# Editing a nanobody against bacterial thioredoxin

The target is bacterial thioredoxin: MGNFATDVTDAAFESNVLGSDKPVLVDFWAEWCGPCRMIAPSVEAVAEEFKGRASFYKMNVDENPVVPDKFGIRGIPTLILFKGGVEQERIVGAVSREAIAKVVGKYAGTAEAAA

The starting nanobody, numbered sequentially along its chain, is: EVQLLESGGGLVQPGGSLRLSCAASGRTFGLYTMAWFRQAPGKERELVSEISTDGSTYYADSVKGRFTISRDNSKNTLYLQMNSLKPEDTAVYYCNARNDTNEVAFFYWGQGTLVTVSS

In silico complex, binder last:
């Protein structure tokens, strides 16, 4: 099991997520959430696929209540794509790996543009 | 949409008891797994106890045998009976409601009620 999507806390969110120079996908989850567990392997696989082009974090909403409340999160899993310190897109609910990759790819830019 | 309001917190001496209540409004209460969480100063919020729709319960090891969770679906109310309270039980206690579908789990939090256990 890889750890390409790493834990983030309320305290670290601003610097790691909003302050990042890359697109950042954040997976909001909880231990009791069945569909969160269903997509966890997909999030990890996309995180590995986009290593170096986007950053991936996961936030436990039971342990970290401030950020989820700020972004109005009531359903999980919720995946939010941030770029430039601003929410760009969100996916609510369990989705396929391909759907996640499509969203991340939209904001990770083209390698030609970034190079 | 569910709204949750906790009550029953207060100051109590070690060894004392308190009963927390959580009044729920909105959608059918009986469809939700209900839980109590707590957050002590400087610590992350932690699960204290949970009661499922079928009545199955869970207790954190730190409270097992001292706390009892219960629910009254006719009154849309969740309870936590806290006995043999210790200083380490001091925290803000939060009511939580959640349900789970095949694609998404929804959750709701109350605003919390403070419990202080002090000699």
């Amino acid at each position: 099991m890889g750890n390409f999507a790493t834990d983030v806390t309320d305290a670290a969110f601003e610097s790691n997520v909003l302050g990042s120079d890359k697109p950042v996908l954040v997976d909001f989850w909880a231990e009791w959430c069945g569909p969160c567990r269903m997509i966890a392997p997909s999030v990890e696989a996309v995180a590995e696929e986009f290593k170096g082009r986007a950053s991936f974090y996961k936030m436990n909403v039971d342990e970290n209540p401030v950020v989820p409340d700020k972004f109005g999160i009531r359903g999980i899993p919720t995946l939010i794509l941030f770029k430039g310190g601003v929410e760009q897109e969100r996916i609510v609910g369990a989705v396929s790996r391909e759907a996640i990759a499509k969203v991340v790819g939209k904001y990770a830019g083209t390698a030609e543009a970034a190079a | 949409e569910v709204q949750l309001l906790e009550s029953g917190g207060g100051l109590v001496q070690p060894g004392g008891s308190l009963r927390l209540s959580c009044a729920a409004s909105g959608r059918t209460f009986g469809l939700y797994t209900m839980a109590w969480f707590r957050q002590a100063p400087g610590k992350e919020r932690e699960l204290v106890s949970e009661i499922s729709t079928d009545g199955s319960t869970y207790y954190a090891d730190s409270v097992k045998g001292r706390f009892t969770i219960s629910r009254d679906n006719s009154k849309n109310t969740l309870y936590l009976q806290m006995n043999s309270l210790k200083p380490e039980d001091t925290a803000v206690y939060y009511c939580n409601a959640r349900n789970d579908t095949n694609e998404v789990a929804f959750f709701y939090w109350g605003q919390g009620t403070l419990v202080t256990v002090s000699s």

All structures here, and whether each edit raises or lowers binding, are computed predictions that no measurement has confirmed.

## CDR3 and the target loops around W32, G75 and A94

The first mutant makes three edits in the binder's CDR3 loop: D to N at position 100, E to F at 103 and F to I at 106. Computed binding goes up. Where D100 only skimmed the target, N100 hydrogen bonds to the backbone of target W32 and G34, plausibly because an amide can donate hydrogen bonds and a carboxylate cannot. F103 keeps the backbone hydrogen bond to target A94 and adds side-chain contact with G93 and A94. I106 rests more lightly on target G75 than F106 did, and the binder's framework residue R45 gains hydrogen bonds to the backbone of target V61 and D62. No single edit can take the credit, and all three enter the parent sequence, the best design so far.

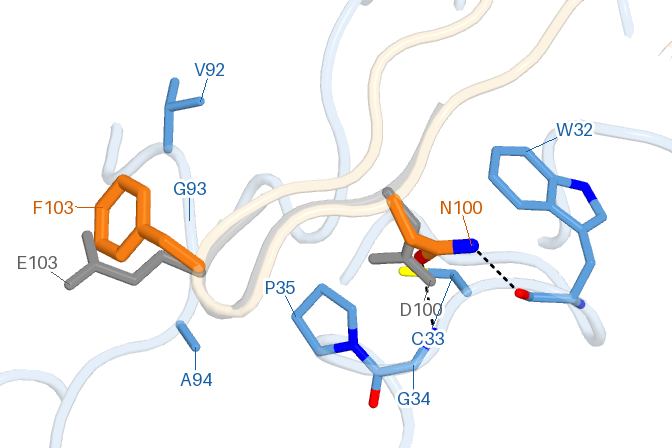
E to F at 103 and D to N at 100, with old side chains in gray, new ones in orange and target residues, including W32, G34, G93 and A94, in blue. Each close-up shows one of several predicted models, with close polar atoms joined by dashes; the text counts only contacts that most of the models share.

Changing I to L at position 106 gives a poorer predicted binder. Both isomers only graze target W32, R74 and G75, so the contacts do not explain the difference. Isoleucine branches next to the backbone, which may help keep this stretch extended. I106 stays.

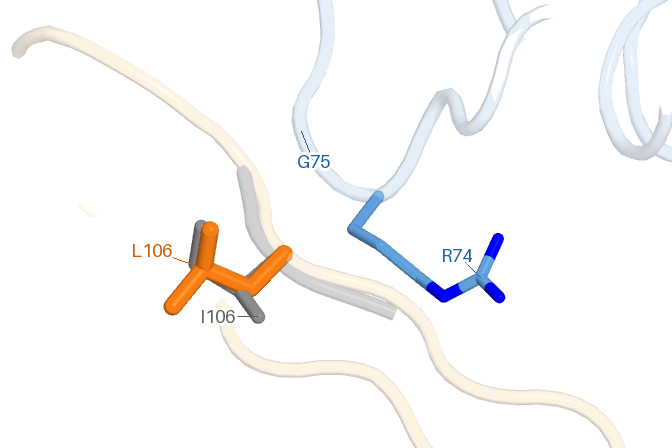
I to L at 106, beside target R74 and G75.

With N to P at position 102, the nanobody is predicted to bind better. Either residue makes only faint contact with target P35 and M38. Proline restricts the backbone, so it may hold CDR3 in a shape that suits the target. P102 joins the parent sequence.

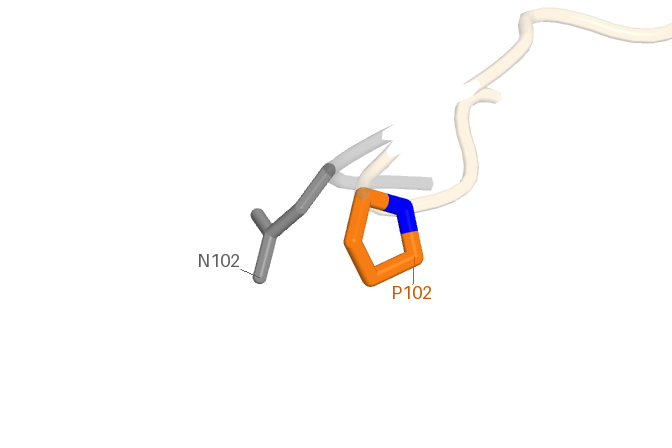
N to P at 102, with no target residue near enough to be drawn.

## Around binder position 98 and target W32 and D62

The next mutant combines R to I at position 98, T to A at 101 and P to A at 102. Computed binding falls steeply, and the complex cannot be modelled reliably. In the parent sequence, R98 lies against target W32 and forms a salt bridge with target D62, while T101 and P102 hardly reach the target. Losing the charge or loosening the loop could each be responsible, and none of the edits is kept.

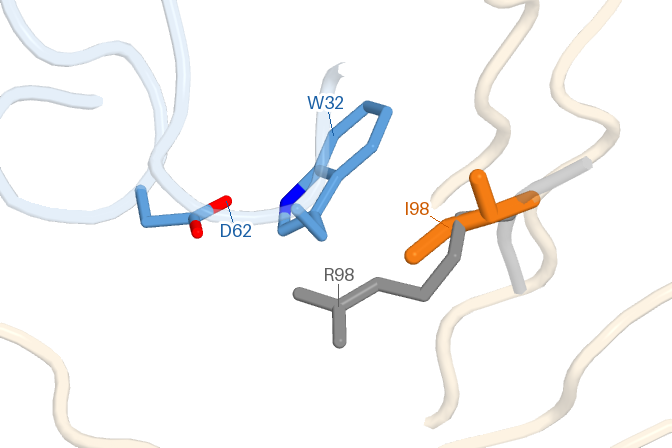
R to I at 98, near target W32 and D62.

Pairing R to S at position 98 with F to W at 107 is computed to be highly unfavorable. No dependable structure emerges, so only the old contacts offer clues. F107 sits among target W32, V61, I73, R74 and I76 and makes a backbone hydrogen bond to R74. Tryptophan may crowd that site, while serine cannot replace the salt bridge of R98. The parent sequence stands.

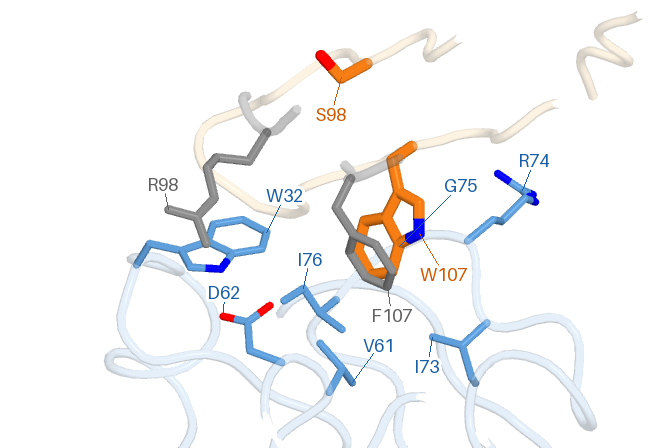
F to W at 107 and R to S at 98, among target W32, V61, D62 and I73 to I76.

R to F at position 98, made alone, yields a much poorer predicted binder. The new ring still meets target W32, but the salt bridge to target D62 is gone. This suggests that covering the tryptophan is only part of what arginine does here, and R98 is retained.

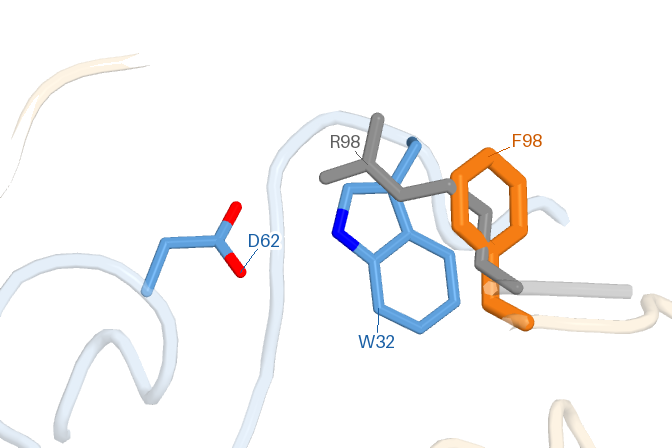
R to F at 98, beside target W32 and D62.

A mutant with R to I at position 98, T to Y at 101 and V to Y at 104 is predicted to bind worse. I98 reaches target W32 but has no charge to offer D62. Y101, like threonine, only brushes target P35. V104 fitted against target G75, I76 and G93, whereas Y104 makes only light contacts, hinting that a large ring settles poorly there. All three edits are dropped.

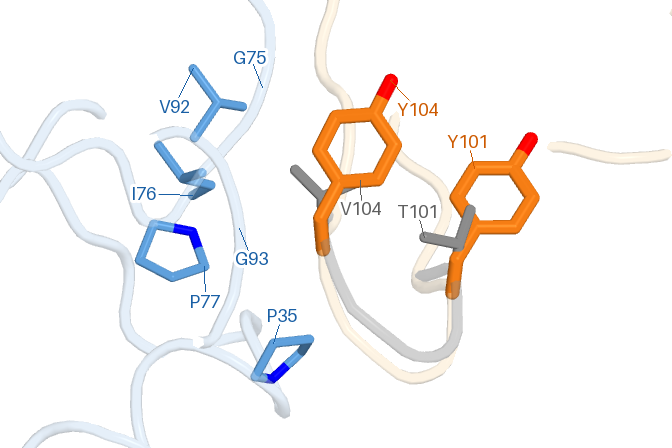
V to Y at 104 and T to Y at 101, near target P35, G75, I76, P77 and G93.

Computed binding goes down sharply with R to L at position 98, and the model cannot place the binder with any certainty. Leucine is shorter than arginine and uncharged, so it cannot pair with target D62. With no other edit involved, the loss traces to this position, which remains arginine.

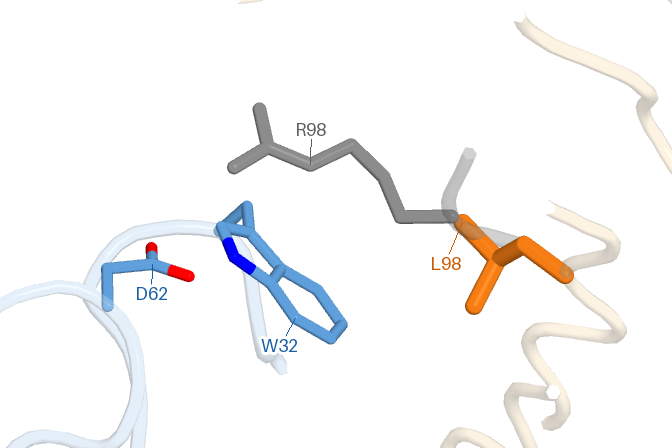
R to L at 98, with target W32 and D62.

R to W at position 98 together with V to Q at 104 is computed to be very unfavorable. The modelled complex is too uncertain for its contacts to be read. Tryptophan gives up the charge facing target D62, and glutamine brings a longer, polar side chain to the spot where valine met target G75, I76 and G93. Either could matter, and neither is adopted.

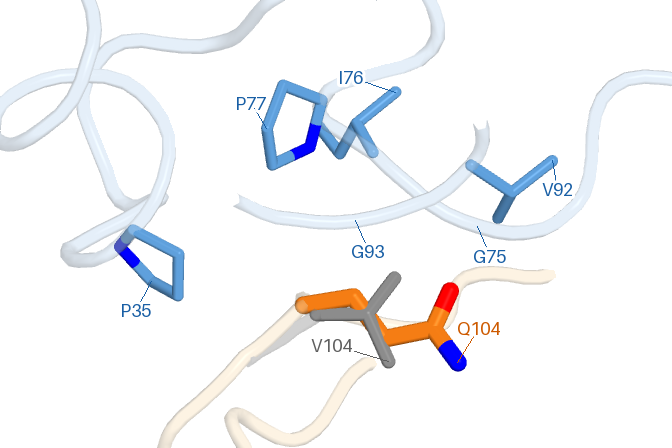
V to Q at 104, near target G75, I76, P77 and G93.

## CDR3 between target W32, the R74 to I76 loop and A94

The mutant with T to L at position 101 and F to L at 107 is a better predicted binder. L101 is as peripheral as threonine was, just skimming target P35. L107 keeps the backbone hydrogen bond to target R74 and the contacts with W32, R74 and I76, giving up V61 and I73 while gaining G75. Nearby, binder F103 settles against target M38 and A94, and binder V104 eases away from target I76. The smaller residue at 107 may let the loop seat differently, though the two edits are not tested apart. Both pass into the parent sequence.

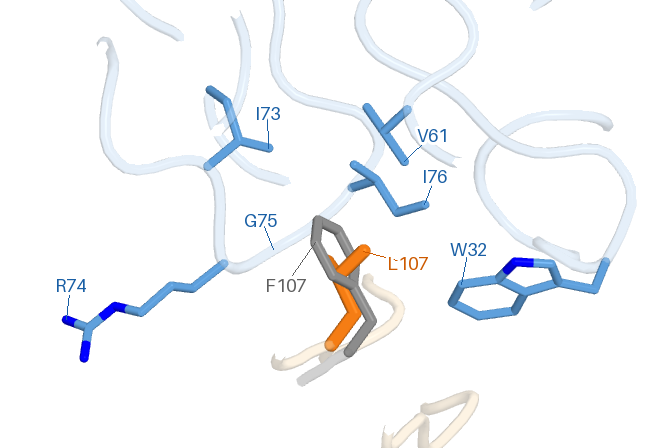
F to L at 107, surrounded by target W32, V61 and I73 to I76.

After R to Y at position 98, computed binding goes down. Tyrosine keeps the contact with target W32, but its hydroxyl does not replace the salt bridge to D62, and binder N100 no longer lies against W32. Once more, a neutral side chain appears to do only part of the job, so R98 stays.

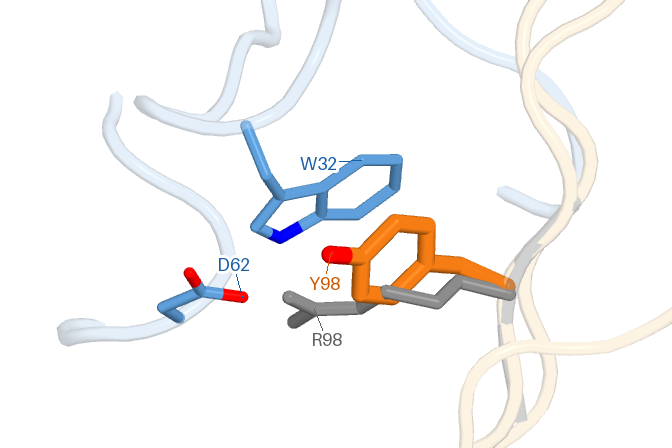
R to Y at 98, next to target W32 and D62.

With V to P at position 104 and Y to D at 108, the design is predicted to bind far worse, and no trustworthy arrangement of the complex is found. In the parent sequence, V104 touches target G75 and G93, and Y108 leans on target R74. Proline may distort the backbone between binder residues 103 and 105, which both hydrogen bond to the target. Aspartate removes the ring at 108, and its charge does not rescue the mutant. Both edits are discarded.

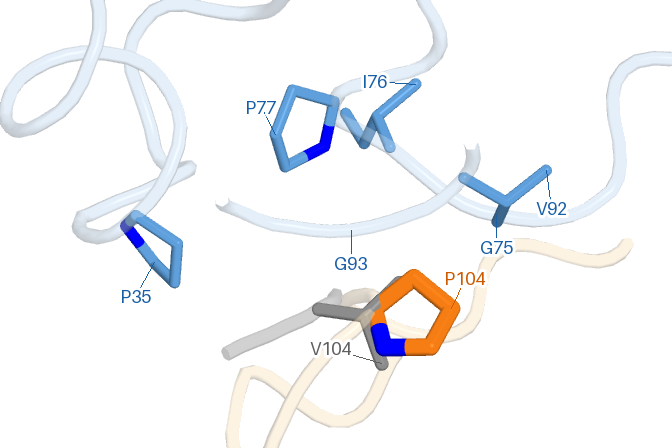
V to P at 104, near target G75, I76, P77 and G93.

Combining L to V at position 101 with F to L at 103 is computed to be unfavorable. Position 101 stays at the fringe of target P35. L103 preserves both the backbone hydrogen bond and the side-chain contact with target A94, but it falls short of M38. That lost nonpolar contact is a plausible cause, even though binder V104 regains target I76. The parent sequence is unchanged.

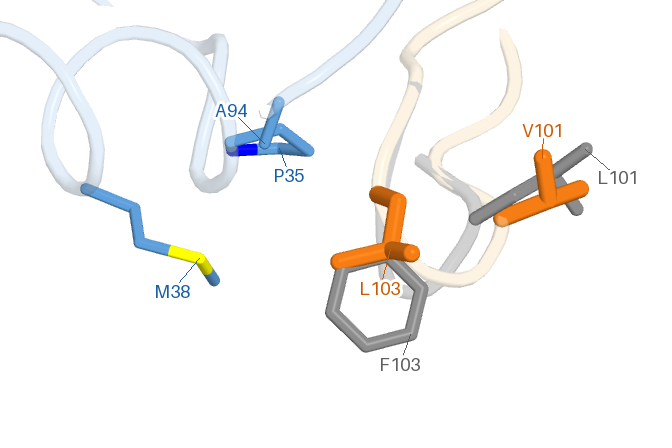
F to L at 103 and L to V at 101, beside target P35, M38 and A94.

Computed binding drops a long way for A to W at position 105 plus I to M at 106. Locally, the interface looks fuller: W105 adds target P35 and I76 to alanine's contacts with W32 and C33, and M106 lies more firmly on target R74 and G75. Elsewhere, however, binder E1 loses its salt bridge to target R74, R98 leaves target W32, and N100 loses its hydrogen bond to the W32 backbone. The added bulk seems to displace existing interactions, and the mutant is set aside.

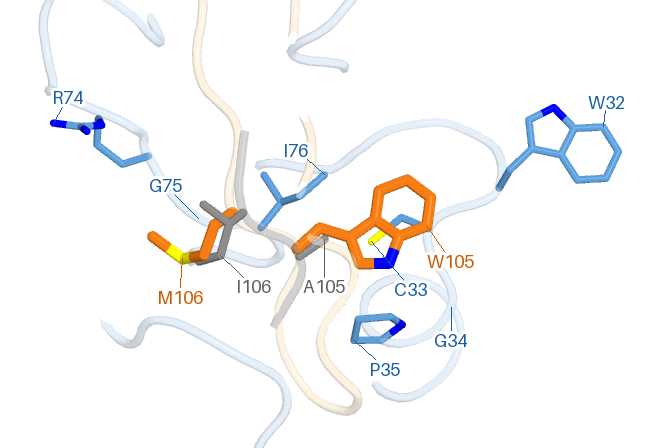
A to W at 105 and I to M at 106, between target W32 to P35 and R74 to I76.

Making I to R at position 106, L to R at 107 and Y to D at 108 produces a far poorer predicted binder, whose position on the target is unresolved. Three uncharged residues that lay along target R74 all become charged. The new arginines may be repelled by R74, and the one at 107 would have to occupy a largely nonpolar site by target W32 and I76. None of these edits goes forward.

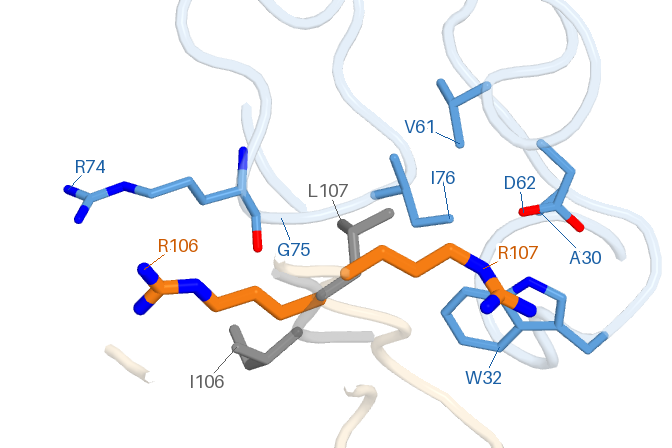
L to R at 107 and I to R at 106, laid onto the parent sequence's pose near target W32, D62 and R74 to I76.

F to V at position 103 with A to L at 105 leaves computed binding about the same. Both backbone hydrogen bonds survive, but V103 loses its side-chain contacts with target M38 and A94, and L105 trades target W32 for I76. Binder V104 also gains I76, while R98 and N100 lose their hold on W32. Gains and losses may roughly cancel, and the parent sequence is kept.

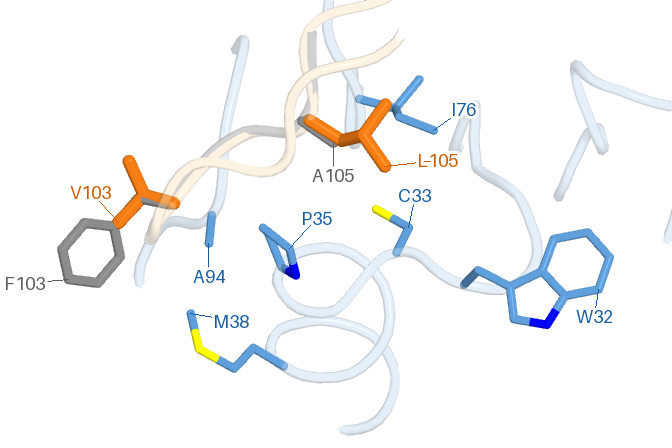
A to L at 105 and F to V at 103, near target W32, C33, M38, I76 and A94.

The single edit I to G at position 106 is predicted to bind much worse. Isoleucine's light touch on target G75 disappears, and neighboring binder L107 loses G75 too. These changes seem small for so large an effect. As with leucine here, the explanation may lie in loop shape, since glycine frees a backbone that isoleucine restrains. I106 remains.

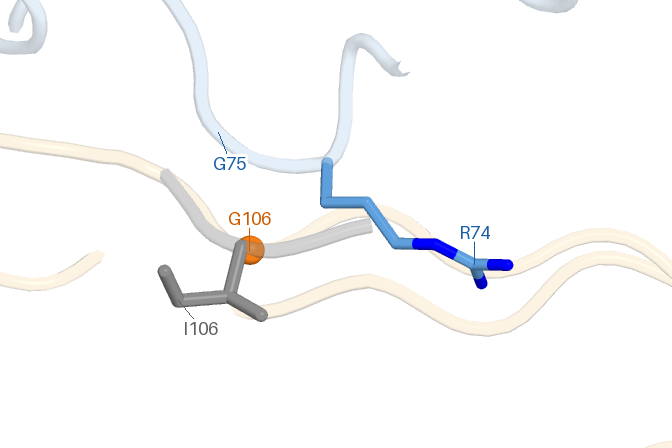
I to G at 106, beside target R74 and G75.

## The sites facing target D62 and P35

R to S at position 98 combined with P to I at 102 is computed to be strongly unfavorable. S98 still touches target W32 but makes no salt bridge with D62. I102 skims target P35 and M38 just as proline did, without its rigid ring. Binder V104 regains target I76, which evidently does not compensate, and neither edit is retained.

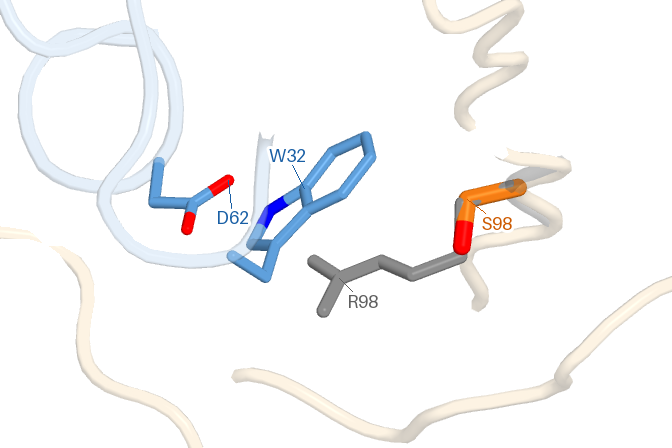
R to S at 98, with target W32 and D62.

## The interface as a whole

The best design is the parent sequence established by the edits at 101 and 107. It carries N100, L101, P102, F103, I106 and L107, has a confidently modelled interface, and is predicted to bind far better than the starting nanobody.

Its sequence is: EVQLLESGGGLVQPGGSLRLSCAASGRTFGLYTMAWFRQAPGKERELVSEISTDGSTYYADSVKGRFTISRDNSKNTLYLQMNSLKPEDTAVYYCNARNNLPFVAILYWGQGTLVTVSS

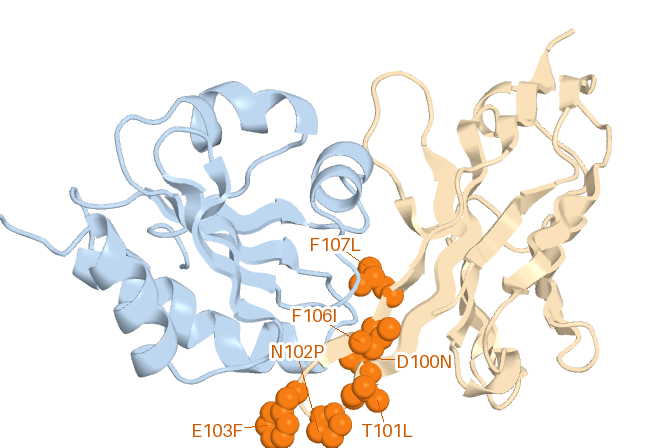
The final complex, with the target in pale blue, the binder in pale orange and side chains that differ from the start as orange spheres.

The predictions favor a CDR3 that hydrogen bonds through its backbone at 103, 105 and 107 to target A94, I76 and R74, while framework residues, notably R45, cover the target around V61 to P65. The clearest side-chain preference is for arginine at 98, which both lies against target W32 and pairs with D62. Proline at 102 and isoleucine at 106 are also favored, probably for the loop shape they support.

With less certainty, because these positions only changed alongside others, the predictions favor a hydrogen-bond donor such as asparagine at 100, phenylalanine at 103 to reach target M38, compact nonpolar residues at 104 and 105, leucine at 101 and 107, and tyrosine at 108. They argue against neutral residues at 98, glycine or leucine at 106, a cluster of charges at 106 to 108, and bulk that gains local contacts at the expense of those around target W32.